The site on this bacterial Rieske domain-containing protein posed a problem of mixed chemistry. It is built mostly from loops, in which hydrophobic side chains lie beside histidines and charged groups, so a binder has to cover the greasy surface without leaving polar atoms stripped of water and unpaired.

Target sequence: MAEEWVETAAFEALKDGRLTPVFPKGLPALLIRKGNDLYALENRCRHMGCPLAAGTLDGYTLQCPCHDWRFDIRDGGLLAAPEIKLKLYPAEVRGGKVFLRIS

Starting minibinder, 77 residues: QYPFYSYEEYRRRVKDPRARRLMEDFARRYDRAVERGELGELFDRTVALMDTRENEMMFYDMFFELAKRRLAERERQ

A model of the two together, with the target as the first chain:
């Protein structure tokens, strides 16, 4: 079955390099714009569930605000053990809006 | 501030014999799981078997220190 695409934020409202929380269908997700590239991930750290939108981004490395767990936003992998991953959401820009594919 | 302990210290702090055994089994299987691409599955399975939040949190911290040590060891090769 086709998975559902959900409208979230306007693409032009996303600031380059900023962590933008969105809540498609009530699920906490995180949008990150880098130039024309767009990354969408779950907005909860695998460690203690801290909101990752409150963390920091350095290049492609997202650091949890609560502890020293760091993730690569391109594949969601924990740097120390890349098989431990954040969920990634497919994202598309349609008519200037960011749509996420949920489940 | 949250305390940070070594991998060995986290292992010693777990009082529950069942949880300690699960954590020791995880550590023993770690390297092979990495080699086989099965670490994510092993990690999730071990978390699901923790019966208290305290043991789950201790496992996360032990896991992270183990993962950092093993990554450093692999990079020296």
């Amino acid at each position: 079955m086709a998975e559902e695409w959900v409208e979230t934020a306007a693409f032009e409202a996303l600031k380059d390099g900023r962590l933008t929380p969105v809540f498609p269908k009530g699920l906490p997700a995180l949008l990150i714009r880098k130039g024309n590239d767009l990354y969408a991930l779950e907005n909860r750290c695998r460690h203690m569930g801290c909101p990752l939108a409150a963390g920091t981004l350095d290049g492609y490395t997202l650091q949890c605000p609560c502890h020293d767990w760091r993730f690569d936003i391109r594949d969601g992998g924990l740097l120390a053990a890349p098989e431990i991953k954040l969920k990634l959401y497919p994202a598309e820009v349609r008519g200037g809006k960011v749509f996420l594919r949920i489940s | 501030q949250y305390p940070f302990y070594s991998y060995e210290e986290y292992r010693r702090r777990v009082k529950d014999p069942r949880a300690r055994r699960l954590m020791e089994d995880f550590a023993r299987r770690y390297d092979r799981a990495v080699e086989r691409g099965e670490l994510g599955e092993l990690f999730d399975r071990t978390v699901a078997l923790m019966d208290t939040r305290e043991n789950e949190m201790m496992f996360y911290d032990m896991f992270f220190e183990l993962a950092k040590r093993r990554l450093a060891e692999r990079e020296r090769q």

All structures and effects on binding described here were computed, and none was measured.

In the starting model, the binder's helix 4 lay across target H47, M48, W69 and the loop around A80. Helix 3 met target R46, E83 and I84, and the binder's N-terminal loop rested on target H67. Each mutant carried replacements in the parent, meaning the best binder so far, which at first was the starting design.

The first mutant was F64V+A67I, in helix 4. Binder F64 had packed against target D68, W69 and L78, and binder A67 against target A80. Taken together, the replacements appeared to disfavor predicted binding strongly. No reliable complex emerged. Loss of the ring, crowding at position 67, or both could have been responsible.

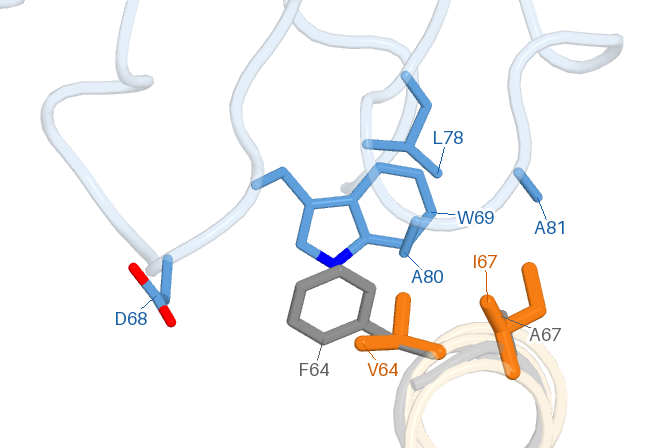
F64V+A67I laid onto the parent's pose near target D68, W69, L78 and A80, with old side chains gray, new ones orange and target residues blue. Each close-up shows one of several predicted models, with close polar atoms joined by dashes; the text counts only contacts that most of the models share.

F63I changed a helix 4 ring that sat among target W69, L78, A81 and I84. This mutant was predicted to bind far less strongly. It could not be placed with confidence. Isoleucine is hydrophobic too, so the patch probably depended on the reach and flat shape of phenylalanine.

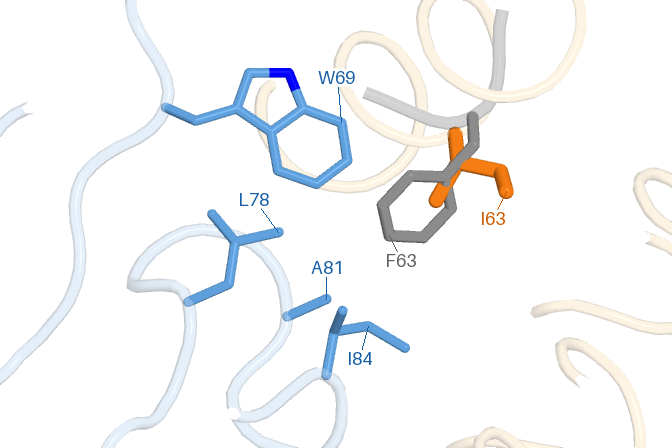
F63I laid onto the parent's pose, with target W69, L78, A81 and I84.

Y2F+F63A altered the same ring along with binder Y2, a loop residue lying on target H67. The computed consequence was greatly weakened binding. No dependable pose was found. Given F63I, cutting the ring back to a methyl group seemed the likelier cause, though Y2F was not tested separately.

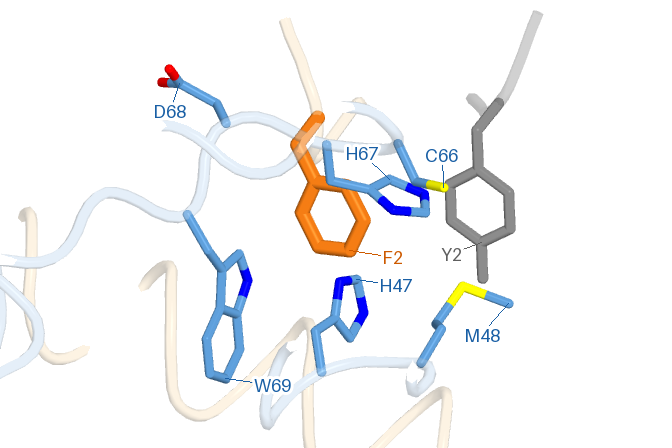
Y2F overlaid on the parent's pose, near target H47, H67 and D68.

In F4V+Y30E, binder F4 had leaned on target H67 from the N-terminal loop, while Y30 in helix 2 had only grazed target A80 and A81. The pair seemed to leave predicted affinity far lower. The binding mode became uncertain. A lost aromatic contact or a new charge near nonpolar surface might have explained this, but the effects could not be separated.

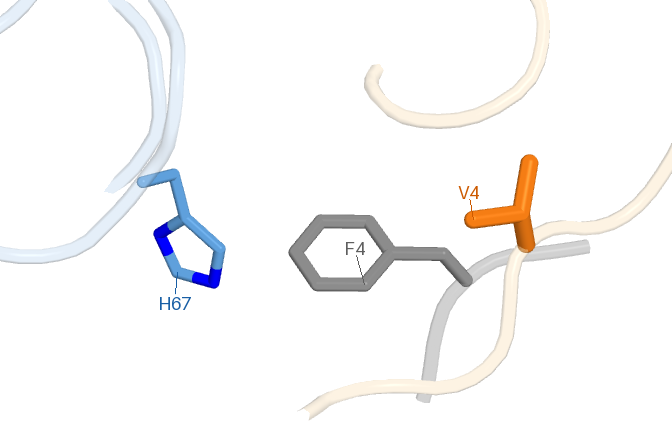
F4V overlaid on the parent's pose, beside target H67.

Y2V+F63D replaced the binder tyrosine on target H67 and the ring among target W69, L78, A81 and I84. Predicted affinity went down sharply. There was no trustworthy complex to inspect. Burying a carboxylate in a hydrophobic patch is usually costly, although Y2V may also have contributed.

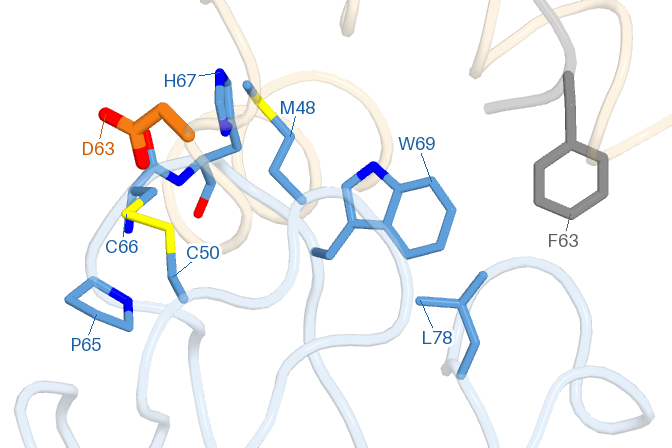
F63D laid onto the parent's pose, with target residues including H67, W69 and L78.

Y60I changed a helix 4 tyrosine that lay against target H47 and W69. Logged against the parent, it was about equivalent in predicted binding, and it was not carried forward. Isoleucine reached the same target residues, suggesting that neither the ring nor its hydroxyl was essential there.

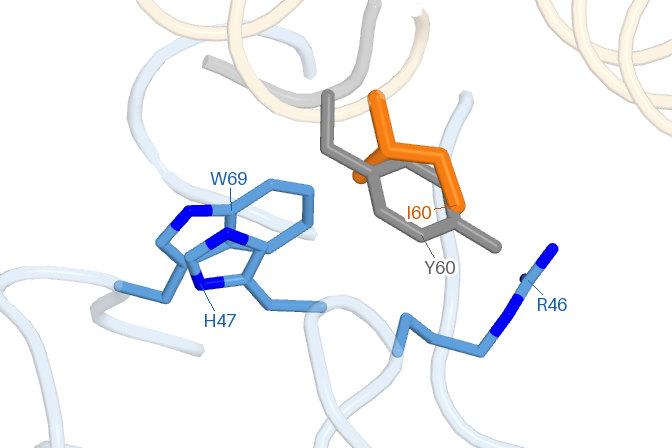
Y60I with target R46, H47 and W69.

F63W returned to the binder phenylalanine contacting target W69, L78, A81 and I84. On its own, it appeared to disfavor modelled binding heavily. The mutant had no convincing placement. Aromatic character was evidently not enough, and the indole was perhaps too large for the space.

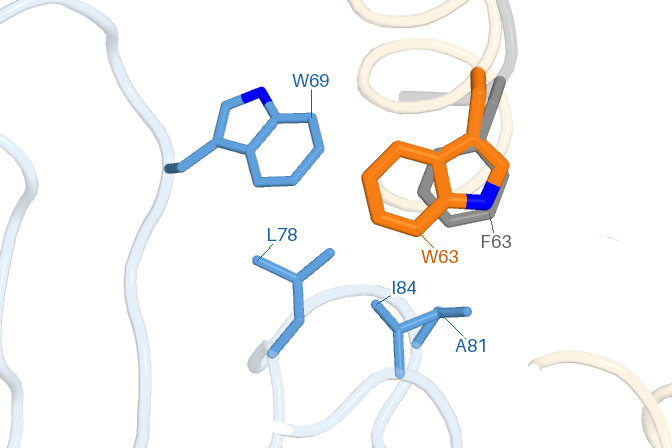
F63W with target W69, L78, A81 and I84.

F64Y added a hydroxyl to the binder ring lying on target D68, W69 and L78. The mutant was predicted to bind more strongly and became the parent. Y64 kept that packing, extended it to target A80 and formed a hydrogen bond to the backbone of target D68. The gain plausibly came from pairing a polar backbone group while preserving the ring's fit.

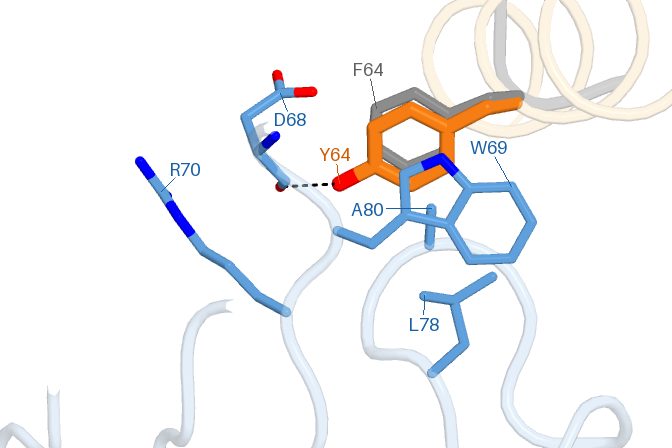
F64Y with target D68, W69, R70, L78 and A80.

R74Y lay farther along helix 4, where the arginine had only brushed target A80. The predicted consequence was much weaker binding. No reliable pose remained, and so slight an original contact did not explain the loss.

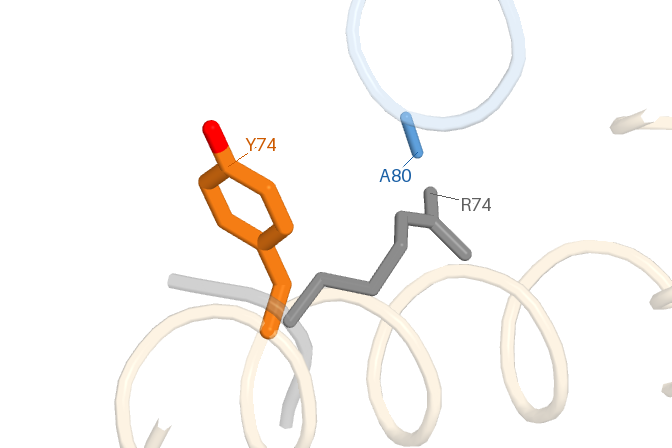
R74Y laid onto the parent's pose, near target A80.

Y60L revisited the binder tyrosine against target H47 and W69. It seemed to leave predicted affinity higher, and it joined F64Y in the parent. Leucine touched the same residues as tyrosine and isoleucine had, so the contacts alone did not account for the gain. Its shape may have fitted better, and it generally suits a helix better than either.

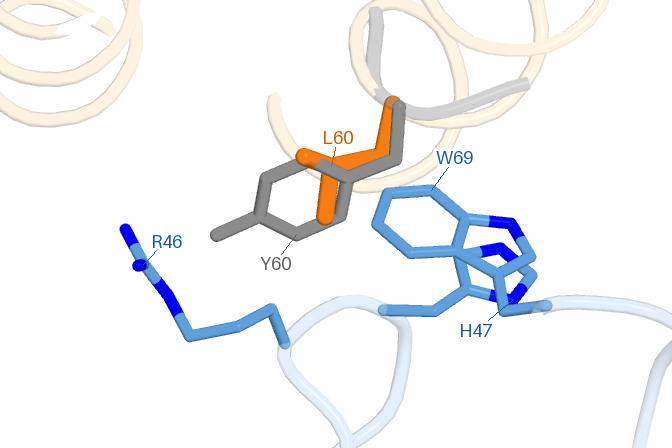
Y60L with target R46, H47 and W69.

G40A changed a helix 3 glycine whose backbone was hydrogen-bonded to target E83. Predicted affinity stayed about the same, and the parent kept glycine. Alanine retained the bond and added packing on E83, which suggested that the backbone interaction mattered more than an extra methyl group.

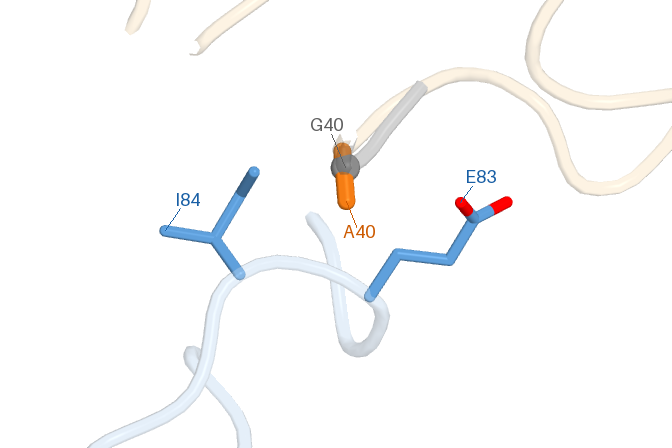
G40A with target E83 and I84.

Y64W replaced the binder tyrosine that bonded to the backbone of target D68 and lay on D68, W69 and L78. Set against the parent, its computed binding was far worse. The complex could not be modelled with confidence. Tryptophan lacks the hydroxyl, but so did the tolerated phenylalanine, making bulk the more likely problem.

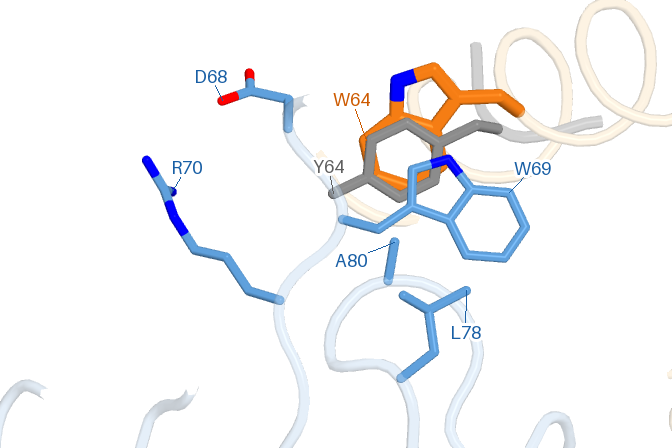
Y64W with target D68, W69, R70, L78 and A80.

F4Y+M57R combined replacements in the N-terminal loop and helix 4. In this parent, binder F4 made only glancing contact with target D68, and binder M57 rested on target M48. Together they appeared to favor predicted binding strongly, and both were carried forward. Y4 packed against target D68 and hydrogen-bonded to it, while R57 still lay on target M48, presumably through its aliphatic stem. The new hydrogen bond was an attractive explanation, but neither replacement was tested alone.

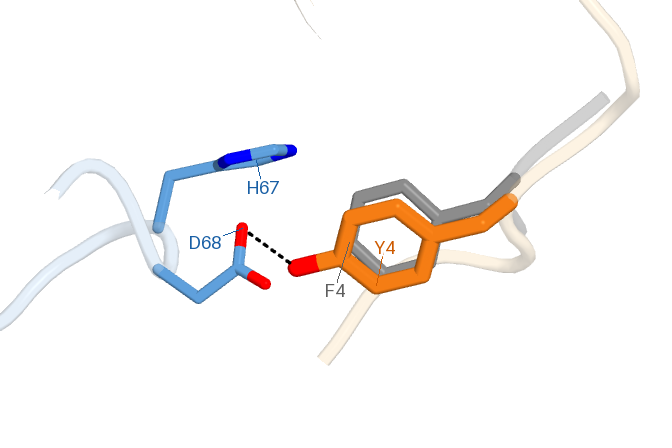
F4Y with target H67 and D68.

R74W exchanged the helix 4 arginine at the fringe of target A80. This mutant was expected to bind much less strongly. The tryptophan made no consistent contact with the target. As with R74Y, the contacts gave no explanation, though an exposed charged residue may have served the binder's own helix better than an aromatic one.

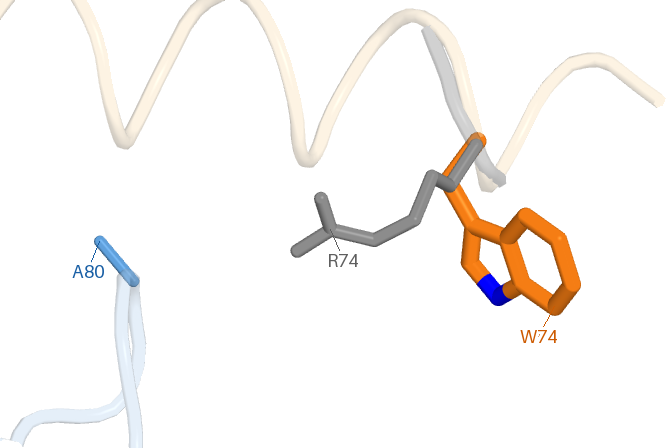
R74W near target A80.

F43Y added a hydroxyl to the helix 3 ring resting on target I84. The modelled consequence was weakened binding. Y43 stayed on I84 and gained a hydrogen bond to the backbone of target R46, but binder L39 lost its packing on target I84. Accommodating the hydroxyl may have shifted helix 3 at a cost greater than the bond repaid.

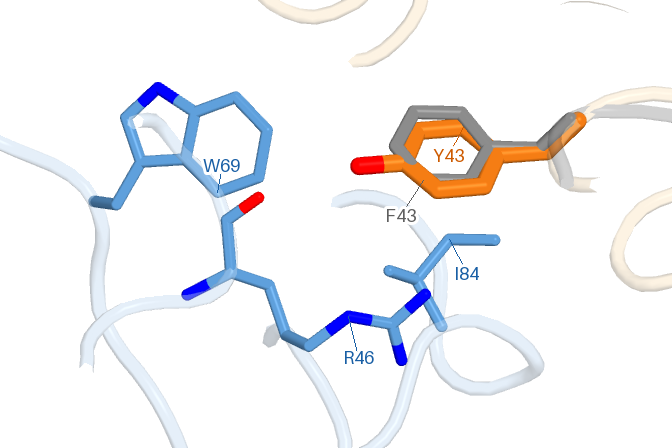
F43Y with target R46, W69 and I84.

L39D changed that helix 3 leucine, which lay against target E83 and I84 and made a backbone hydrogen bond to E83. It seemed to leave predicted affinity much lower. D39 still touched E83, but the I84 contact disappeared, as did the backbone bonds from binder positions 39 and 40. Repulsion between carboxylates probably pushed target E83 away from the helix backbone.

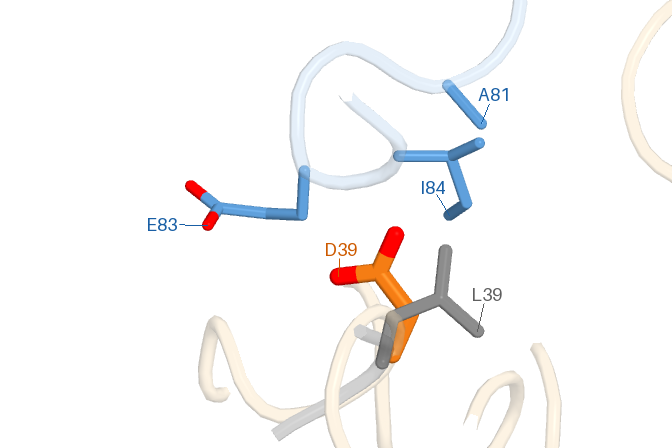
L39D with target A81, E83 and I84.

A67L enlarged the helix 4 alanine facing target A80. Predicted affinity fell steeply. No credible pose was obtained. The helix probably approached the target too closely there to admit a larger side chain, a reading also consistent with F64V+A67I.

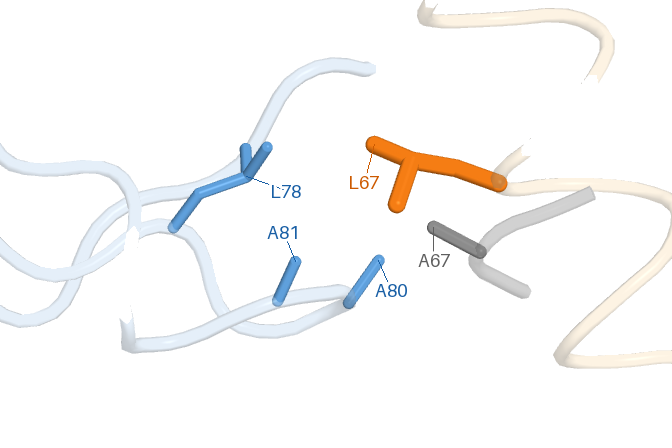
A67L laid onto the parent's pose, with target L78, A80 and A81.

G37N changed a binder loop glycine that skimmed target E83. Compared with the parent, it was about equivalent in predicted binding and was not kept. Asparagine made the same marginal contact, so the position seemed to contribute little to the interface.

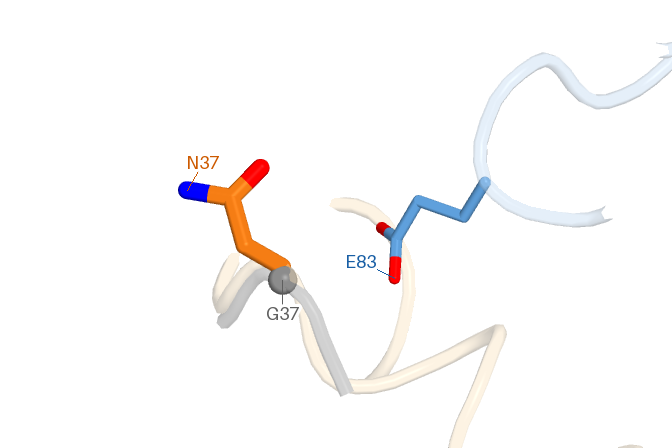
G37N near target E83.

The best design overall was F4Y+M57R+Y60L+F64Y, which had a confidently modelled interface and far better predicted binding than the start.

Final sequence: QYPYYSYEEYRRRVKDPRARRLMEDFARRYDRAVERGELGELFDRTVALMDTRENERMFLDMFYELAKRRLAERERQ

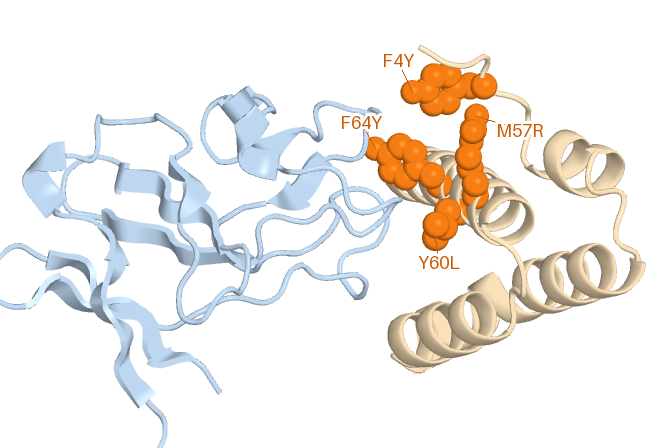
The whole final complex, with the target pale blue, the binder pale orange and the side chains of F4Y+M57R+Y60L+F64Y as orange spheres.

The predictions favored a closely fitted hydrophobic face on binder helix 4. This meant phenylalanine at 63 against target W69, L78, A81 and I84, leucine at 60 against target H47 and W69, and a small alanine at 67 opposite target A80. Tyrosine was preferred at 64, where it could both pack and bond to the backbone of target D68. Tyrosine at 4, bonding to target D68, and arginine at 57, lying on target M48, were favored as a pair.

On helix 3, the preferred design kept L39 and F43 against target I84, with the backbone at 39 and 40 bonded to target E83. Its model also held salt bridges from binder D44 to target R46 and from binder K68 to target D68, and a hydrogen bond from binder D61 to target H47, although no mutant tested these.

The predictions argued against resizing the ring at 63, tryptophan at 64, extra bulk at 67, an acid at 39 and aromatics at 74. An added hydroxyl was favored where the surrounding packing survived, as at 64, and disfavored where a neighboring contact was lost, as at 43.